The target is the transcriptional regulator MraZ of Neisseria gonorrhoeae.

Target sequence: MFGGAHELSIDSKGRLAVPAKFRDILSRLYTPAVVATLESKHKLLMYPVAEWEKVAAQLLNLKVADNPVLRRFQNLLLHNAEILEWDSAGRVLVPAGLRKRVDFDREVVLVGRANRLELWGREQWEAEMVQALDDDPDELAFQLSQTDLQL

Starting nanobody sequence: QLQLQESGPGLVKPSETLSLTCTVSGGIVNSQFLYNGWIRQPPGKGLEWIGHINASGSTKYNPSLENRVTISVDTSKNQFSLKLSSVTAADTAVYYCARILKRASSFGEKQIDYRGQGTLVTVSS

All structures and effects on binding described here are computed, and none has been measured.

The first mutant is Gln32Ile/Leu34Lys/Tyr114Thr, numbered sequentially along the chain. In the starting nanobody, Leu34 of CDR1 rests against target Val49 and Glu53, while Gln32 and, in CDR3, Tyr114 only graze MraZ. The combination is predicted to be strongly deleterious, and the starting design remains the running best. No reliable pose emerges. Burying a lysine in place of leucine may be costly, but the three effects cannot be separated.

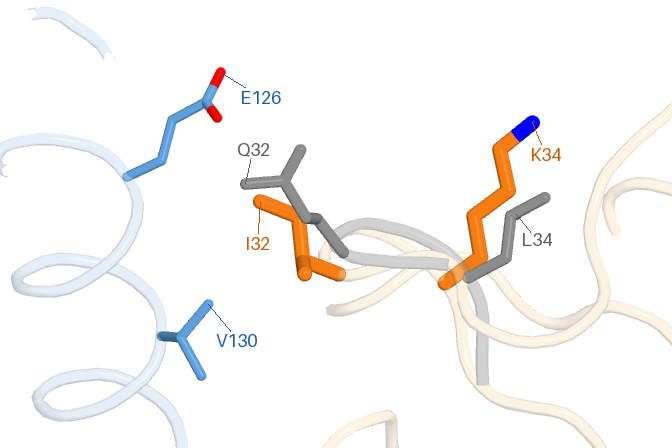
Gln32Ile/Leu34Lys with target Glu126 and Val130, the parent binder overlaid on the mutant's pose (old side chains gray, new ones orange, target residues blue). Here and below, any dashes link polar atoms that lie close in one sampled model; a bond that most other predictions lack is treated as absent in the text.

Gly26Gln/Ile28His/Arg103Asn alters the same two loops. Binder Gly26 has little contact, but Ile28 lies against target Ala57 and Leu60 and hydrogen-bonds through its backbone to Glu53. Binder Arg103 forms a salt bridge with target Glu85. This mutant is predicted to be deleterious. Its placement is uncertain, and the loss of either the aliphatic contact or the charge pair could be responsible.

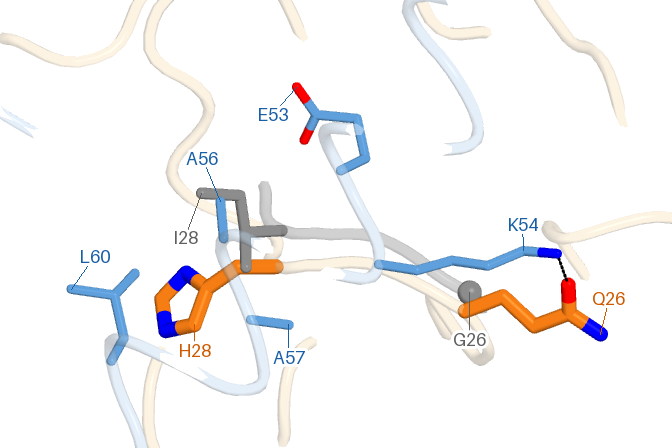
Gly26Gln/Ile28His with target Glu53, Lys54, Ala56, Ala57 and Leu60.

Gly26Tyr/Tyr114Trp enlarges two lightly engaged residues: the glycine skims target Glu53 and Lys54, and the tyrosine skims target Thr31, Val49 and Ala50. Predicted to be beneficial, the pair becomes the running best. The new Tyr26 leans on target Lys54, Trp114 settles against the residues its predecessor only brushed, and binder Gln32 gains a hydrogen bond to the backbone of target Ala81. The larger side chains may fill spare room, though neither can be credited alone.

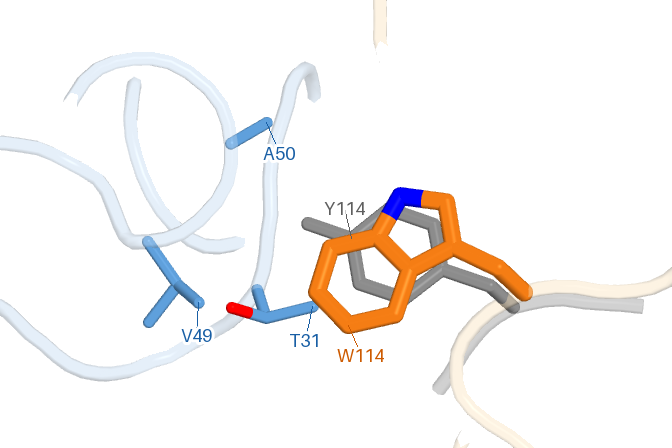
Tyr114Trp with target Thr31, Val49 and Ala50.

Tyr26Gly/Ile28Pro/Ser31Asn is confined to CDR1. The tyrosine contacts target Lys54 and the isoleucine target Ala56, Ala57 and Leu60, while the serine and the isoleucine backbone both hydrogen-bond to target Glu53. The effect is predicted to be strongly deleterious, with no well-defined complex. Proline lacks an amide hydrogen and restricts the backbone, so it plausibly upsets the loop's fit against the target helix.

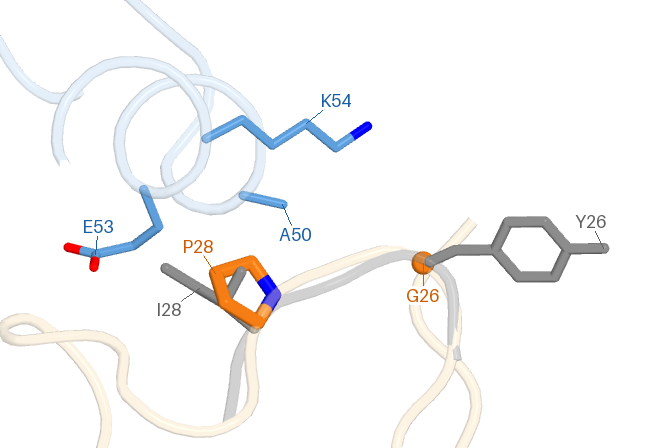
Tyr26Gly/Ile28Pro with target Ala50, Glu53 and Lys54, the parent overlaid on the mutant's pose.

Ile28Trp/Phe33Ile/Leu34Asn replaces the same isoleucine, the leucine beside target Glu53, and a phenylalanine nestled among target Val35, Trp52, Ala81, Glu82 and Ile83. Together these are predicted to be highly deleterious. The mutant cannot be placed reliably. A branched isoleucine may fit poorly where the flat ring sat, although added bulk at binder position 28 or polarity at 34 could also contribute.

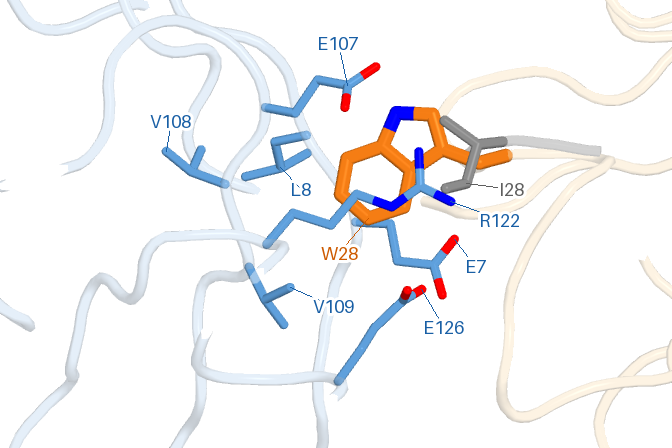
Ile28Trp with target Glu7, Leu8, Glu107, Val108, Val109, Arg122 and Glu126, the parent overlaid on the mutant's pose.

In Tyr26Gly/Ala104Ile, the tyrosine on target Lys54 is replaced along with a CDR3 alanine that just reaches target Glu85. The result is predicted to be neutral, so the running best stands. Binder Gly26 makes a backbone-to-backbone hydrogen bond with target Lys54, perhaps offsetting the lost ring, and the new isoleucine finds no lasting partner.

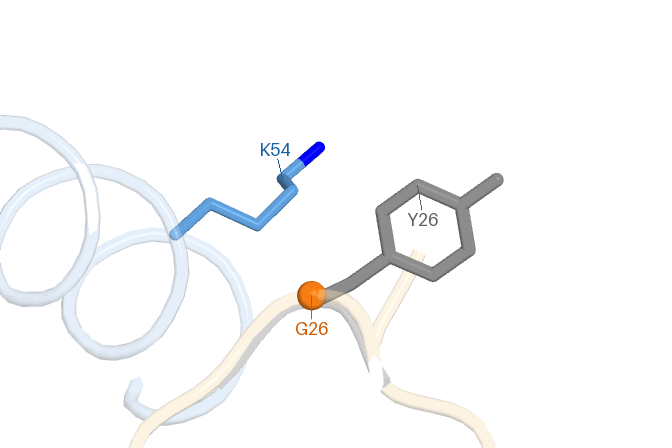
Tyr26Gly with target Lys54.

Phe33Leu/Leu34Phe/Asn54Asp exchanges the ring beside target Trp52 with the leucine beside target Glu53, and changes a CDR2 asparagine that has no stable contact. It is predicted to be severely deleterious, and no trustworthy pose is found. Since CDR1 keeps its composition, the position of the ring may matter more than the loop's overall hydrophobicity, though the added charge is another possible cause.

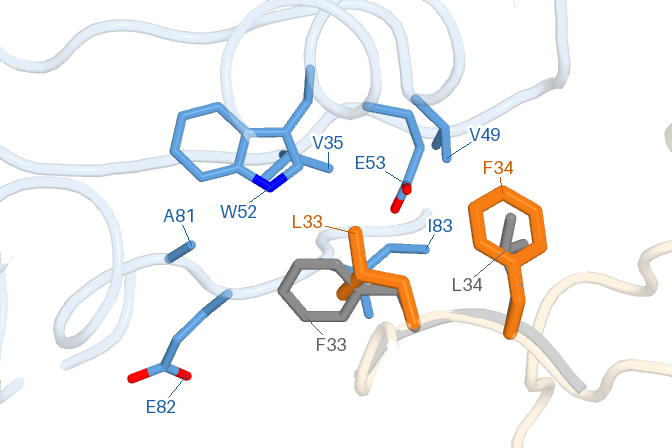
Phe33Leu/Leu34Phe with target Val35, Val49, Trp52, Glu53, Ala81, Glu82 and Ile83.

Gln32His/Phe33Leu/Ala104Lys changes that ring together with the glutamine bonded to the backbone of target Ala81 and the alanine near target Glu85. The prediction is strongly deleterious, with the complex unresolved. Histidine may not reproduce glutamine's hydrogen bond, and leucine offers less surface than phenylalanine to a largely nonpolar patch.

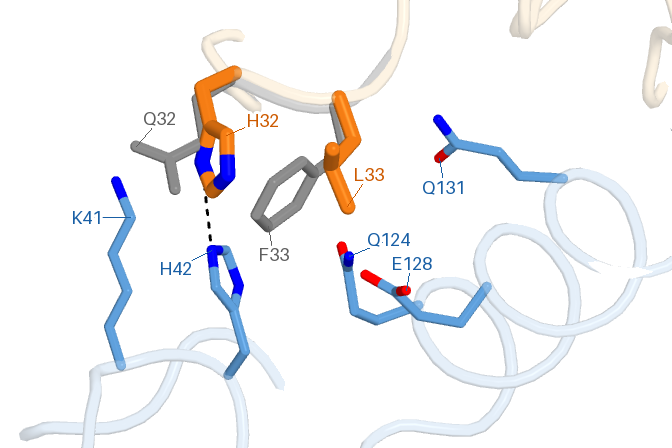
Gln32His/Phe33Leu with target Lys41, His42, Gln124, Glu128 and Gln131, the parent overlaid on the mutant's pose.

Tyr26Gly/Phe33Leu/Gln111Ser removes the rings beside target Lys54 and Trp52 and shortens a CDR3 glutamine that has no regular partner. This set is predicted to be highly deleterious. There are no dependable new contacts to inspect, but Tyr26Gly was tolerated in an earlier combination and binder Gln111 was not engaged. Suspicion therefore falls on Phe33Leu, which the two preceding mutants also carry.

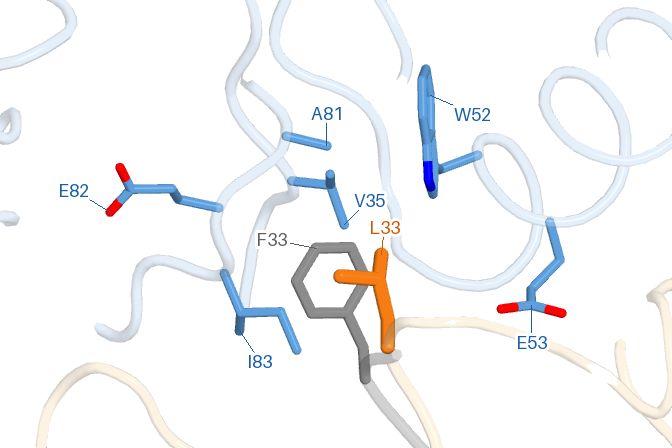
Phe33Leu with target Val35, Trp52, Glu53, Ala81, Glu82 and Ile83.

Gln111Leu/Asp113Val/Trp114Tyr lies wholly in CDR3. It replaces the unengaged glutamine, an aspartate against target Thr31, and the tryptophan covering target Thr31, Val49 and Ala50. The mutant is predicted to be beneficial, and all three replacements enter the running best. Leu111 now meets target Pro32, Val113 takes over the patch the tryptophan covered, and Tyr114 lies against target Glu53 and hydrogen-bonds to it. Binder Ile28 loses its backbone bond to that glutamate, and binder Leu101 parts from target Val49. Aliphatic side chains probably suit this mostly nonpolar surface because they shed water more cheaply than an amide or carboxylate does, but the individual contributions are unknown.

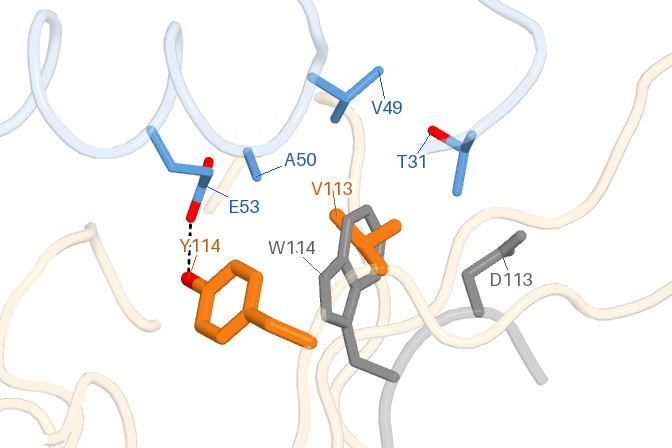
Asp113Val/Trp114Tyr with target Thr31, Val49, Ala50 and Glu53.

Ile28Leu/Ala104Tyr/Tyr114Leu involves the isoleucine on target Ala56, Ala57 and Leu60, the alanine whose backbone now bonds to target Glu85, and the tyrosine on target Glu53. A strongly deleterious effect is predicted, without a credible pose. Leucine cannot supply the tyrosine's side-chain hydrogen bond, and the altered shapes at the other two sites may add to the cost.

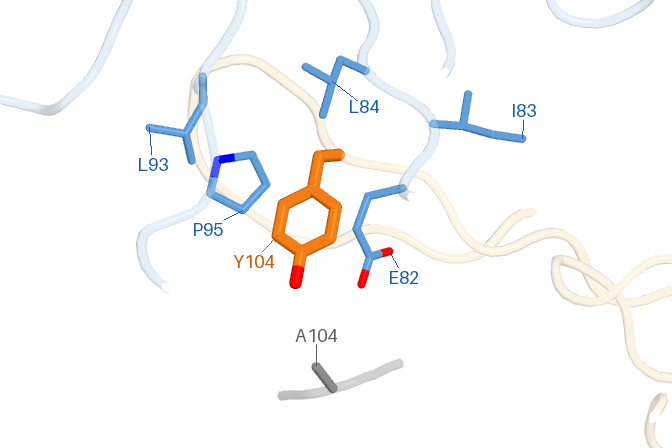
Ala104Tyr with target Glu82, Ile83, Leu84, Leu93 and Pro95, the parent overlaid on the mutant's pose.

Ile28Tyr/Phe33Asn/Tyr114Lys changes residues that touch target Leu60, Trp52 and Glu53, respectively. It is predicted to be severely deleterious, and its binding geometry is left uncertain. A small, polar asparagine is probably a poor substitute for the phenyl ring, and any attraction between the new lysine and target Glu53 appears insufficient to compensate.

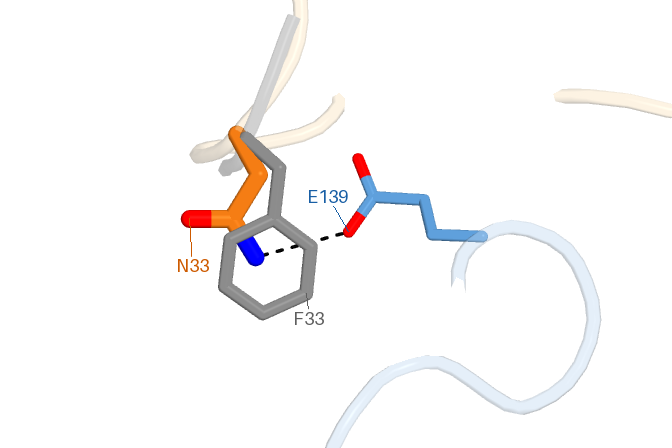
Phe33Asn with target Glu139, the parent overlaid on the mutant's pose.

Tyr26Gly next appears alone, in a running best where the tyrosine only brushes target Glu53 and Lys54. The replacement is predicted to be beneficial and is carried forward. Glycine itself makes only light contact, but framework Leu2 of the binder now lies against target Ala50, Glu53 and Lys54. Meanwhile binder Leu34 leaves target Glu53, and binder Val113 leaves target Thr31. Removing a ring that had become nearly idle may give the nanobody's N-terminus room to approach the helix. The effect seems to depend on context, since the same replacement was part of a neutral pair when the ring was more engaged.

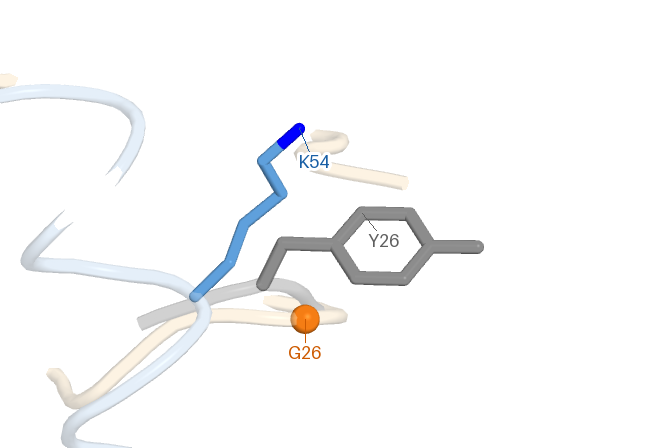
Tyr26Gly with target Lys54.

Gly26Asp/Gly27Glu/Leu111Asn replaces two CDR1 glycines that skirt the target helix near Glu53 and Ala57, as well as the leucine on target Thr31 and Pro32. The outcome is predicted to be strongly deleterious. The nanobody shifts: neither new acid holds a contact, Asn111 merely grazes target Glu85, and binder Leu2 leaves the helix, although binder Leu34, Leu101 and Arg103 gain some packing. Repulsion from target Glu53 and the loss of the leucine's nonpolar contact are both plausible causes.

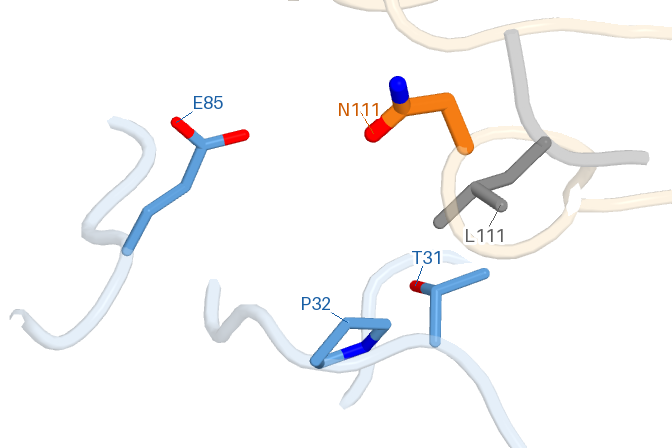
Leu111Asn with target Thr31, Pro32 and Glu85.

Ala104Ile enlarges the CDR3 residue whose backbone hydrogen-bonds to target Glu85. It is predicted to be neutral and is not retained. The bond persists and the isoleucine adds contact with the same glutamate, while binder Leu34 regains target Glu53 and binder Ile28 loses target Ala56. Nonpolar bulk against a charged residue probably offers little.

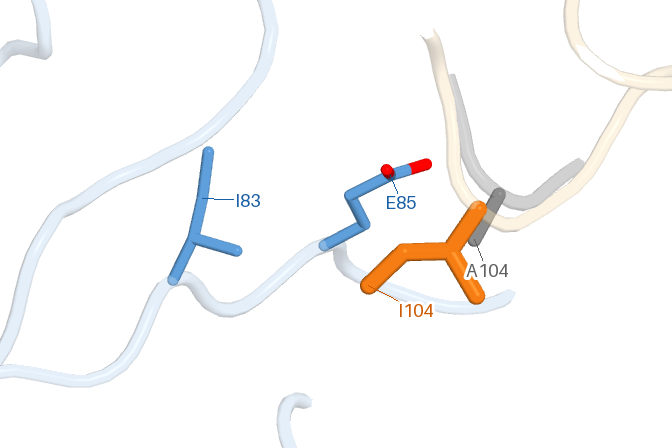
Ala104Ile with target Ile83 and Glu85.

The best design overall is the running best obtained with the lone Tyr26Gly replacement: QLQLQESGPGLVKPSETLSLTCTVSGGIVNSQFLYNGWIRQPPGKGLEWIGHINASGSTKYNPSLENRVTISVDTSKNQFSLKLSSVTAADTAVYYCARILKRASSFGEKLIVYRGQGTLVTVSS

With binder positions 26 and 114 back at their starting identities, it differs from the start only by Gln111Leu/Asp113Val. That pair is predicted to be strongly beneficial, and the interface is modelled with confidence.

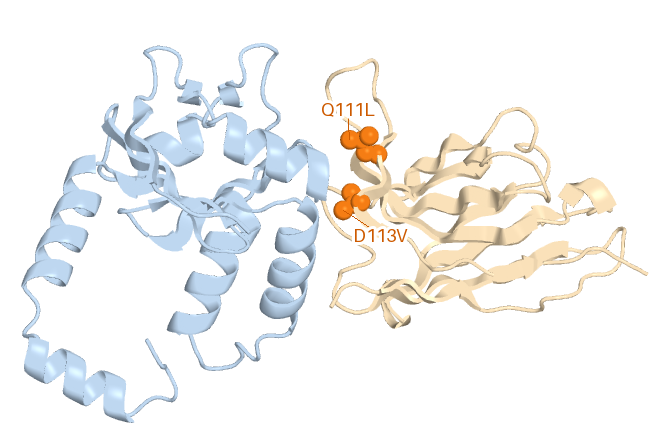
The whole final complex, with MraZ pale blue, the nanobody pale orange and the Gln111Leu/Asp113Val side chains as orange spheres.

Against MraZ, the predictions favor aliphatic side chains at binder positions 111 and 113, with leucine on target Thr31 and Pro32 and valine on target Val49 and Ala50. They also favor keeping binder Phe33 among target Val35, Trp52 and Ile83, and binder Ile28 along target Ala56, Ala57 and Leu60, although both were only ever replaced in combinations. With this CDR3, glycine is preferred to tyrosine at binder position 26, apparently leaving room for binder Leu2.

Polar partners complete the modelled interface. Target Glu53 takes a salt bridge from binder Arg99 and a hydrogen bond from binder Tyr114, target Glu85 pairs with binder Arg103 and the backbone of binder Ala104, and the backbone of target Ala81 bonds to binder Gln32. Isoleucine at binder position 104 brings no predicted gain. On the evidence of combined replacements, the binder changes to avoid are loss of the ring at 33, proline at 28, acids at 26 and 27, and a polar residue at 111.